# Side-chain swaps in a minibinder against a HEPN domain protein

The target was a Cthe-2314-like HEPN domain-containing protein from the Parcubacteria group.

Target sequence: MQKKLNNKTLTPKQLESKIWKRLKRIDKLNFLESYAVFMGKVQIIEMALKNILINKYKYEEDRIEKWTLDGLIRELKRLKLRGDFTSLLEELKDYRNYIAHDLLADYALMKKLFGTKADRLSWKRLRQGLFIVEKTIQVHDFLMENTNAKT

Starting binder: DIIYYPLFLFASPGNYERAVVNTVEQQDSKEKKKEILDYALNEFKKTGDKKRIKIVEKLIKKYVQ

Here is the predicted structure of the unmutated complex.
């Protein structure tokens, strides 16, 4: 087995290890703090996608400044950005939609009815979201380091 | 175009087929589609992922044959 990878590859094992390492840094946060981290990292992804449109596709910042994740993904798909990356973005969008619309309301209701003991399922869903948003960030950063030569 | 493992190797189980289809549909020839699917098949055979192997074999029949 070769010791180093040619062409600056990233193996699934290496990626997973990076994700878990980053997630360990926020292990001590409570539910609402972790929720805020998730939403903040989604905003980081939105900014990164806008930068792709500006730098690679030469969009004017004013045109796209107020676009959200849904619109950014749709436009990048129209521009034929690599489909394996846009599929990861679609998965993130699905988690963002669930977490934004259902999870926080469910958490508030469960906490009101059962206190702090009844939120284990909400935590599972949030941790899944945190995993996928961190995966998205790591994959994006890898692509920008290794394919962004002229933008 | 492909600098490392295709990103669909990283897809969650529920998103895997969508990721492969989206990648394959962007290719402009059967030869490029075959290259991607053969690479995916080989990688999944290394890990023994029978579910993903079946999906890729189905896609080979659809897009290459």
């Amino acid at each position: 087995m070769q010791k180093k990878l040619n062409n600056k590859t990233l193996t699934p094992k290496q990626l997973e290890s990076k994700i878990w390492k980053r997630l360990k840094r926020i292990d001590k946060l409570n539910f609402l703090e972790s929720y805020a981290v998730f939403m903040g990292k989604v905003q980081i992804i939105e900014m990164a996608l806008k930068n792709i449109l500006i730098n690679k596709y030469k969009y004017e910042e004013d045109r796209i400044e107020k676009w959200t994740l849904d619109g950014l993904i749709r436009e990048l798909k129209r521009l034929k950005l690599r489909g394996d990356f846009t599929s990861l973005l679609e998965e993130l969008k699905d988690y963002r939609n669930y977490i934004a619309h259902d999870l926080l309301a469910d958490y508030a209701l469960m906490k009101k009815l059962f206190g702090t003991k009844a939120d284990r399922l909400s935590w599972k869903r949030l941790r899944q979201g945190l995993f996928i948003v961190e995966k998205t960030i790591q994959v994006h950063d890898f692509l920008m380091e290794n394919t962004n030569a002229k933008t | 175009d492909i600098i490392y493992y295709p990103l669909f190797l990283f897809a969650s189980p529920g998103n895997y087929e969508r990721a492969v289809v989206n990648t394959v549909e962007q290719q402009d020839s059967k030869e490029k589609k075959k290259e991607i699917l053969d690479y995916a098949l080989n990688e999944f055979k290394k890990t023994g992922d029978k579910k993903r192997i079946k999906i890729v074999e189905k896609l080979i029949k659809k897009y290459v044959q």

All structures and binding outcomes here come from computation, not experiment.

## The first helix and the loop leading into it

The first mutant had lysine in place of the binder's Arg18, a first-helix residue that lay against the target's Glu90 and formed salt bridges with it and Asp94. Predicted binding was essentially unchanged, and the starting design was kept. In a shifted pose, Lys18 only grazed the target's Ser87, which suggests that the salt bridges were dispensable.

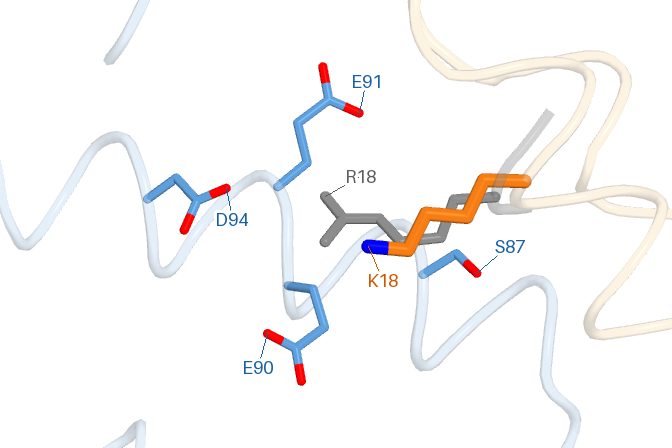
Lysine (orange) in place of the binder's Arg18 (gray), with target residues Ser87, Glu90, Glu91 and Asp94 in blue. Here and below, any dashes link polar atoms that lie close in one sampled model; the discussion ignores those that don't recur across predictions.

The next mutant had aspartate in place of Ala11, a binder loop residue that brushed the target's Lys135. The calculation rated it level with the starting design, and the swap was dropped. Asp11 sat near the like charge of the target's Glu91, the pose shifted, and the binder's Ser12 and Asn15 lost hydrogen bonds. The contacts do not explain why this cost so little.

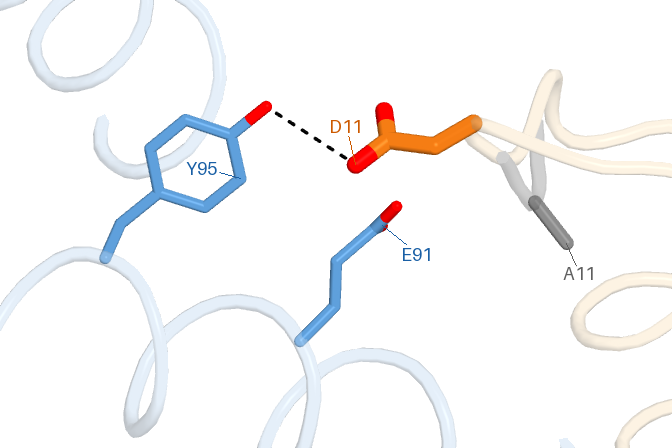
Aspartate in place of Ala11 near target Glu91 and Tyr95, with the old binder laid onto the new pose.

Arginine was then tried in place of the binder's Ala19, a helix residue in light contact with the target's Gly83, Asp84 and Ser87. This mutant was a poorer predicted binder than the starting design, and the model could not place it reliably. A long side chain probably lacks room where the helix approaches the target so closely.

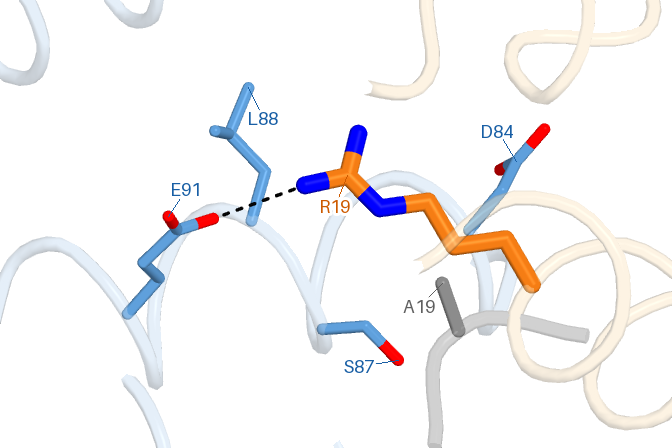
Arginine in place of Ala19, with target Asp84, Ser87, Leu88 and Glu91.

Another mutant had serine in place of the same lightly contacting Ala19. It was favored by the calculation and became the best design so far. Ser19 made only slight contact with the target's Asp84 and Ser87. A small polar group may suit these polar neighbors, although no new hydrogen bond appeared to account for the gain.

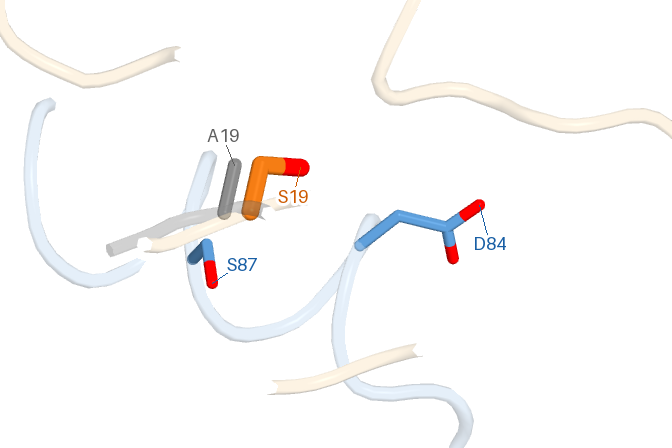
Serine in place of Ala19, beside target Asp84 and Ser87.

Lysine in place of Arg18 was tested again, now alongside Ser19, where the binder's arginine formed a salt bridge with the target's Glu90. The mutant was predicted to bind more tightly, and Lys18 was carried forward. Again the lysine merely skimmed the target's Ser87. The contacts offer no reason for the gain, but the two tests suggest that the swap's value depended on the surrounding sequence.

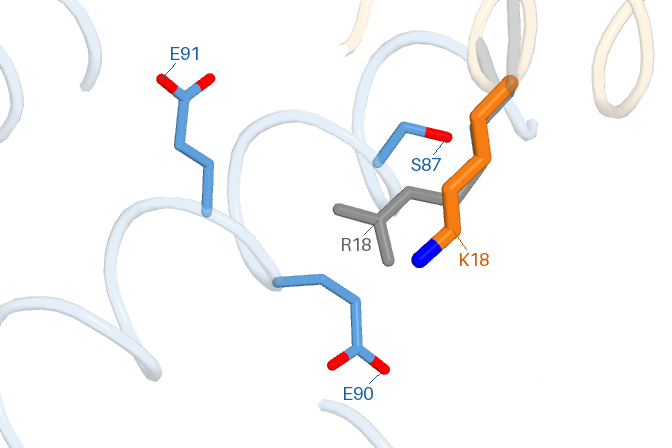
Lysine in place of Arg18, with target Ser87, Glu90 and Glu91.

## The N-terminal loop

One mutant had valine in place of the binder's Leu7, which rested against the target's Arg82, Asp84, Phe85, Val139 and Leu143 and made a backbone hydrogen bond to Asp84. By the model, it was less likely to bind than the best design so far. Val7 kept the hydrogen bond and the hydrophobic contacts but no longer reached Arg82. In this background, the shorter side chain may have filled the site less well.

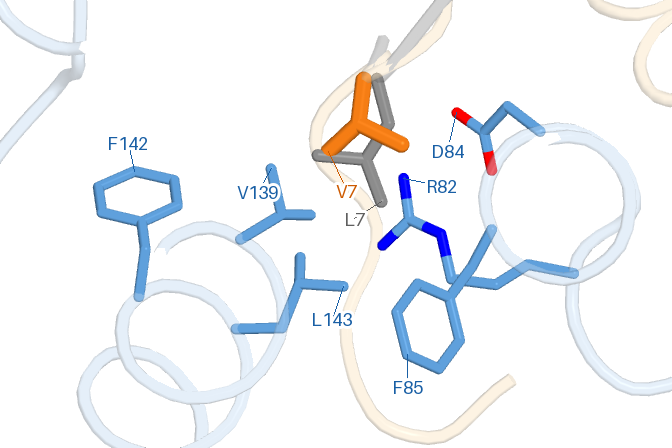
Valine in place of Leu7, among target Arg82, Asp84, Phe85, Val139, Phe142 and Leu143.

A double mutant had tyrosine in place of the binder's Ile2 and phenylalanine in place of its Tyr4. The isoleucine had just reached the target's Thr147, while the tyrosine had leaned on Arg82 and hydrogen-bonded to Asp84. The calculation disfavored the pair, and neither swap was kept. Neither new ring held a lasting contact, and the binder's Leu7 came away from the target's Leu143. Losing the Tyr4 hydroxyl may have loosened the loop, but the two effects could not be separated.

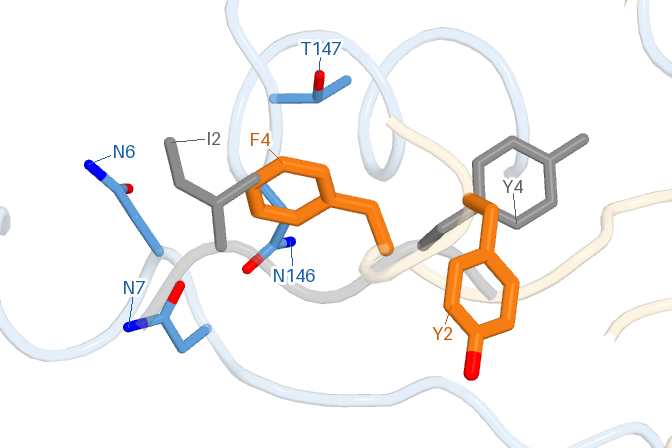
Tyrosine in place of Ile2 and phenylalanine in place of Tyr4, with target Asn6, Asn7, Asn146 and Thr147 and the old binder laid onto the new pose.

The following mutant combined aspartate in place of the binder's Tyr4 with valine in place of its Leu7. Both old residues had touched the target's Arg82 and Asp84, and the leucine had also lain on Phe85, Val139 and Leu143. The result was a better predicted binder, and both swaps entered the best design so far.

In a shifted pose, Asp4 made a backbone hydrogen bond to the target's Arg82, while Val7 stayed on Asp84, Val139 and Leu143. The binder's Ile3 also met Arg82, and its Tyr5 moved from the target's Thr9 and Leu10 to Asn146. Since valine alone had been disfavored, the gain probably required Asp4, by itself or together with Val7. An acidic residue may suit this lysine- and arginine-rich region and let the loop settle differently.

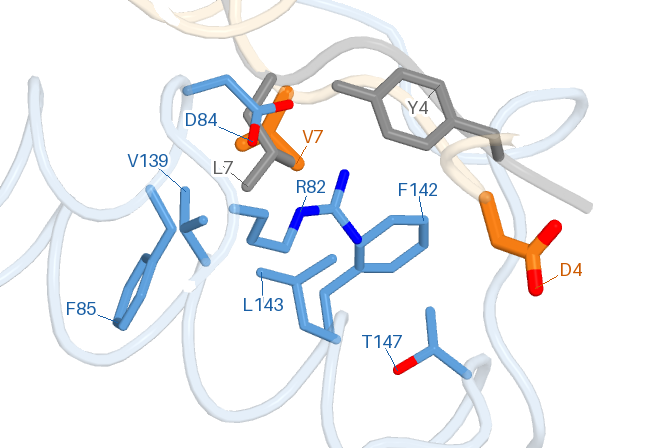
Aspartate in place of Tyr4 and valine in place of Leu7, with target Arg82, Asp84, Phe85, Val139 and Leu143.

## The central loop and helix face

Methionine in place of the binder's Ala11 was paired with threonine in place of its Asn22. The alanine had lightly touched the target's Glu91 and Lys135, and the asparagine had sat against Gly83 and hydrogen-bonded to Ser87. This mutant was predicted to bind far more weakly and was discarded. No dependable pose emerged. Methionine may have crowded the loop, or the shorter, branched threonine may have missed Ser87 and strained the helix, but neither swap was tested alone.

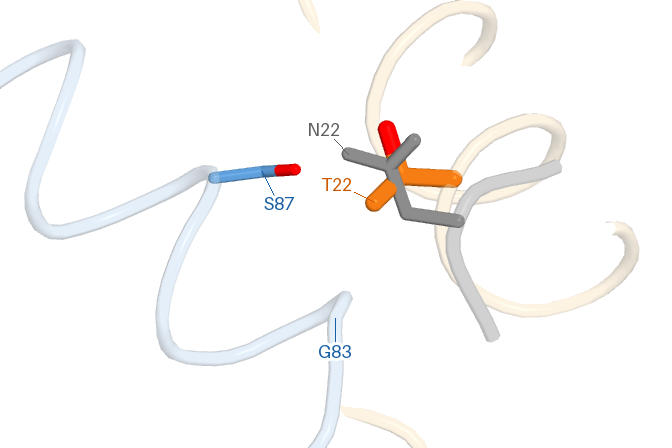
Threonine in place of Asn22, with target Gly83 and Ser87.

Next came tyrosine in place of the binder's Phe10, whose ring nestled among the target's Leu10, Pro12, Leu15 and Val139 while its backbone hydrogen-bonded to Lys135. The model judged this mutant more likely to bind, making it the best design so far. Tyr10 retained those contacts and added a hydrogen bond to the backbone of the target's Leu10. Its hydroxyl plausibly found a polar partner at the edge of the hydrophobic patch without sacrificing ring packing. The binder's N-terminus also rearranged, with Ile2 replacing Ile3 against the target's Arg82.

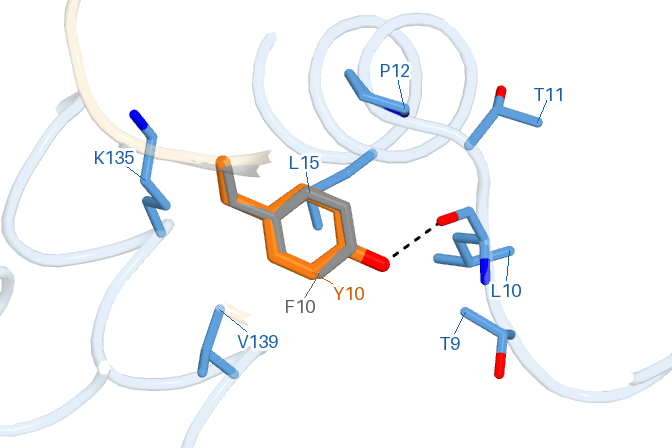
Tyrosine in place of Phe10, with target Leu10, Pro12, Leu15, Lys135 and Val139.

## The second helix

A further mutant had serine in place of Phe44, a residue of the binder's second helix with no persistent target contact. It was predicted to bind more tightly, and Ser44 joined the best design so far. The serine also stayed clear of the target. Elsewhere, the binder's Asn15 exchanged a hydrogen bond to the target's Glu91 for one to the Ser87 backbone, and the binder's Tyr5 left the target's Leu143. Any effect was presumably indirect, and the contacts do not establish its cause.

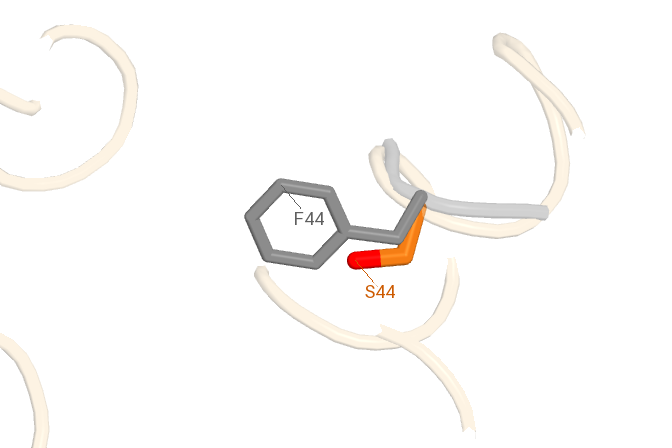
Serine in place of Phe44, with no target residue close enough to be drawn.

## Contacts around the target's Arg82

Methionine was tried in place of the binder's Gln26, a first-helix residue that lay on the target's Arg82 and hydrogen-bonded to the backbone of Leu81 and Gly83. The calculation disfavored this mutant, so glutamine stayed. Met26 spread along the target's loop and helix from Lys80 to Gly83 but made no hydrogen bonds. Broader packing apparently could not replace an amide matched to exposed backbone groups.

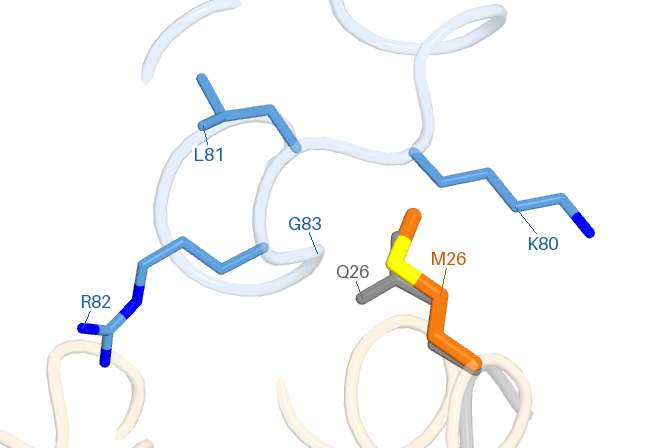
Methionine in place of Gln26, along target Lys80, Leu81, Arg82 and Gly83.

Another mutant had glutamate in place of the binder's Tyr5. This loop residue lay against the target's Phe142, Asn146 and Lys150, hydrogen-bonded to Asn146, and made a backbone hydrogen bond to Arg82. The mutant was a poorer predicted binder than the best design so far. Glu5 kept only the Phe142 contact, which the binder's Val7 now shared. A charged side chain was probably a poor substitute for a ring on this partly hydrophobic surface.

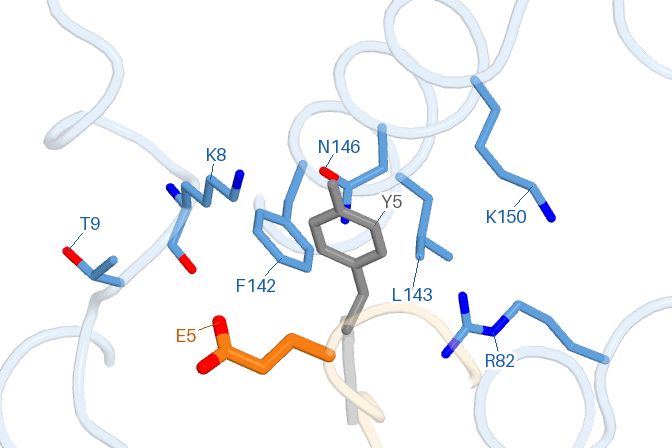
Glutamate in place of Tyr5, with target Arg82, Phe142, Asn146 and Lys150.

Glutamine in place of Tyr5 put a neutral amide at the same site, where the tyrosine had spanned the target's Phe142, Asn146 and Lys150. By the model, this mutant was less likely to bind. Gln5 preserved the backbone bond to Arg82 and the packing on Phe142 and Asn146, but lost Lys150 and the hydrogen bond to Asn146. Charge alone therefore seemed unlikely to explain the glutamate result.

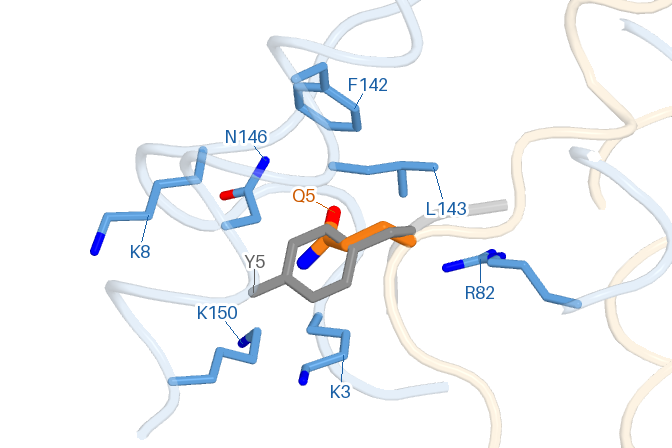
Glutamine in place of Tyr5, with target Arg82, Phe142, Asn146 and Lys150.

Tryptophan in place of Tyr5 brought a larger ring to that stretch of the target. It was predicted to bind more weakly, and tyrosine was retained. Trp5 touched the target's Thr9, Phe142 and Asn146 and kept the backbone bond to Arg82. Like glutamate and glutamine, it lacked the Lys150 contact and the hydrogen bond to Asn146, suggesting that tyrosine's particular shape and polarity mattered more than aromatic bulk.

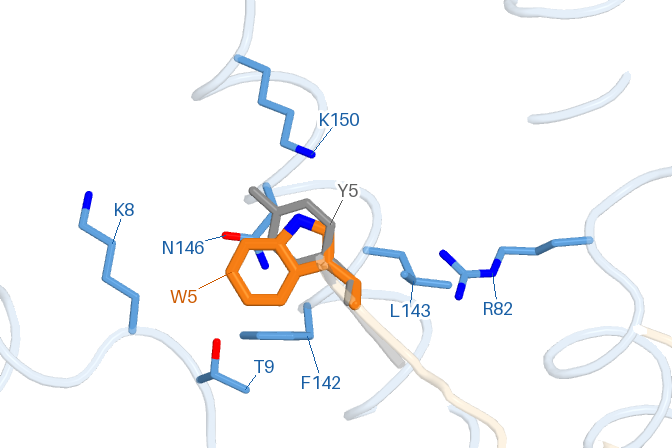
Tryptophan in place of Tyr5, with target Thr9, Arg82, Phe142, Asn146 and Lys150.

Alanine was tested in place of the binder's Ile2, which rested on the target's Arg82. This mutant was disfavored relative to the best design so far. Ala2 scarcely reached Arg82, probably because a methyl group is too short to cover the arginine's hydrocarbon stem.

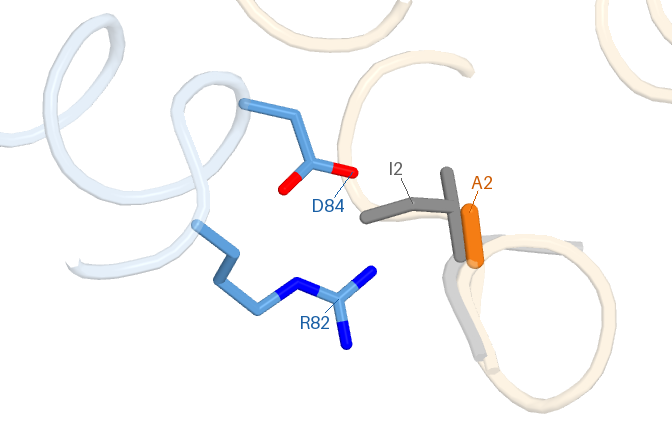
Alanine in place of Ile2, near target Arg82 and Asp84.

## What the target favors

The best design overall was the Ser44 mutant, which also carried Asp4, Val7, Tyr10, Lys18 and Ser19. It was a far better predicted binder than the starting design, and its interface was modelled with confidence.

Final binder: DIIDYPVFLYASPGNYEKSVVNTVEQQDSKEKKKEILDYALNESKKTGDKKRIKIVEKLIKKYVQ

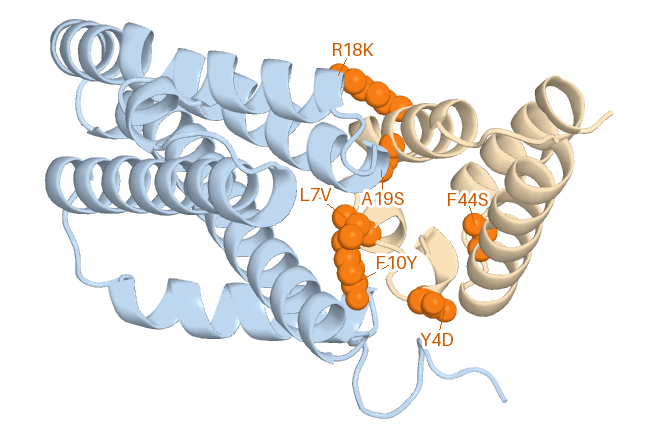
The final complex, with the target in pale blue, the binder in pale orange and the side chains that differ from the start as orange spheres.

The predictions favored an N-terminal binder loop that combines hydrophobic packing with backbone hydrogen bonds. They preferred isoleucine to alanine at binder position 2, against the target's Arg82, and tyrosine at position 5, against Phe142, Asn146 and Lys150. Tyrosine also suited position 10, packing on the target's Leu10, Pro12 and Leu15 while bonding to its backbone. Position 7 supplied an aliphatic side chain for the target's Val139 and Leu143, and joined the binder's Phe8 in making backbone bonds to the target's Asp84. Valine was favored there only together with Asp4, which formed a salt bridge with the target's Lys150 in the final model.

In and just before the first helix, the modelled interface was mainly polar. The binder's Ser12 bonded to the target's Glu91, Asn15 and Asn22 to Ser87, Thr23 to the Asp84 backbone, and Gln26 to the Leu81 and Gly83 backbone. The calculation preferred a small serine at binder position 19 and, alongside it, lysine at 18, so a salt bridge to the target's Glu90 appeared unnecessary. Serine at 44 was favored without touching the target.

The predictions argued against a long side chain at binder position 19, a nonpolar replacement for Gln26, shortening Ile2, and glutamate, glutamine or tryptophan at position 5. They also disfavored Tyr2 paired with Phe4 and, most strongly, Met11 paired with Thr22.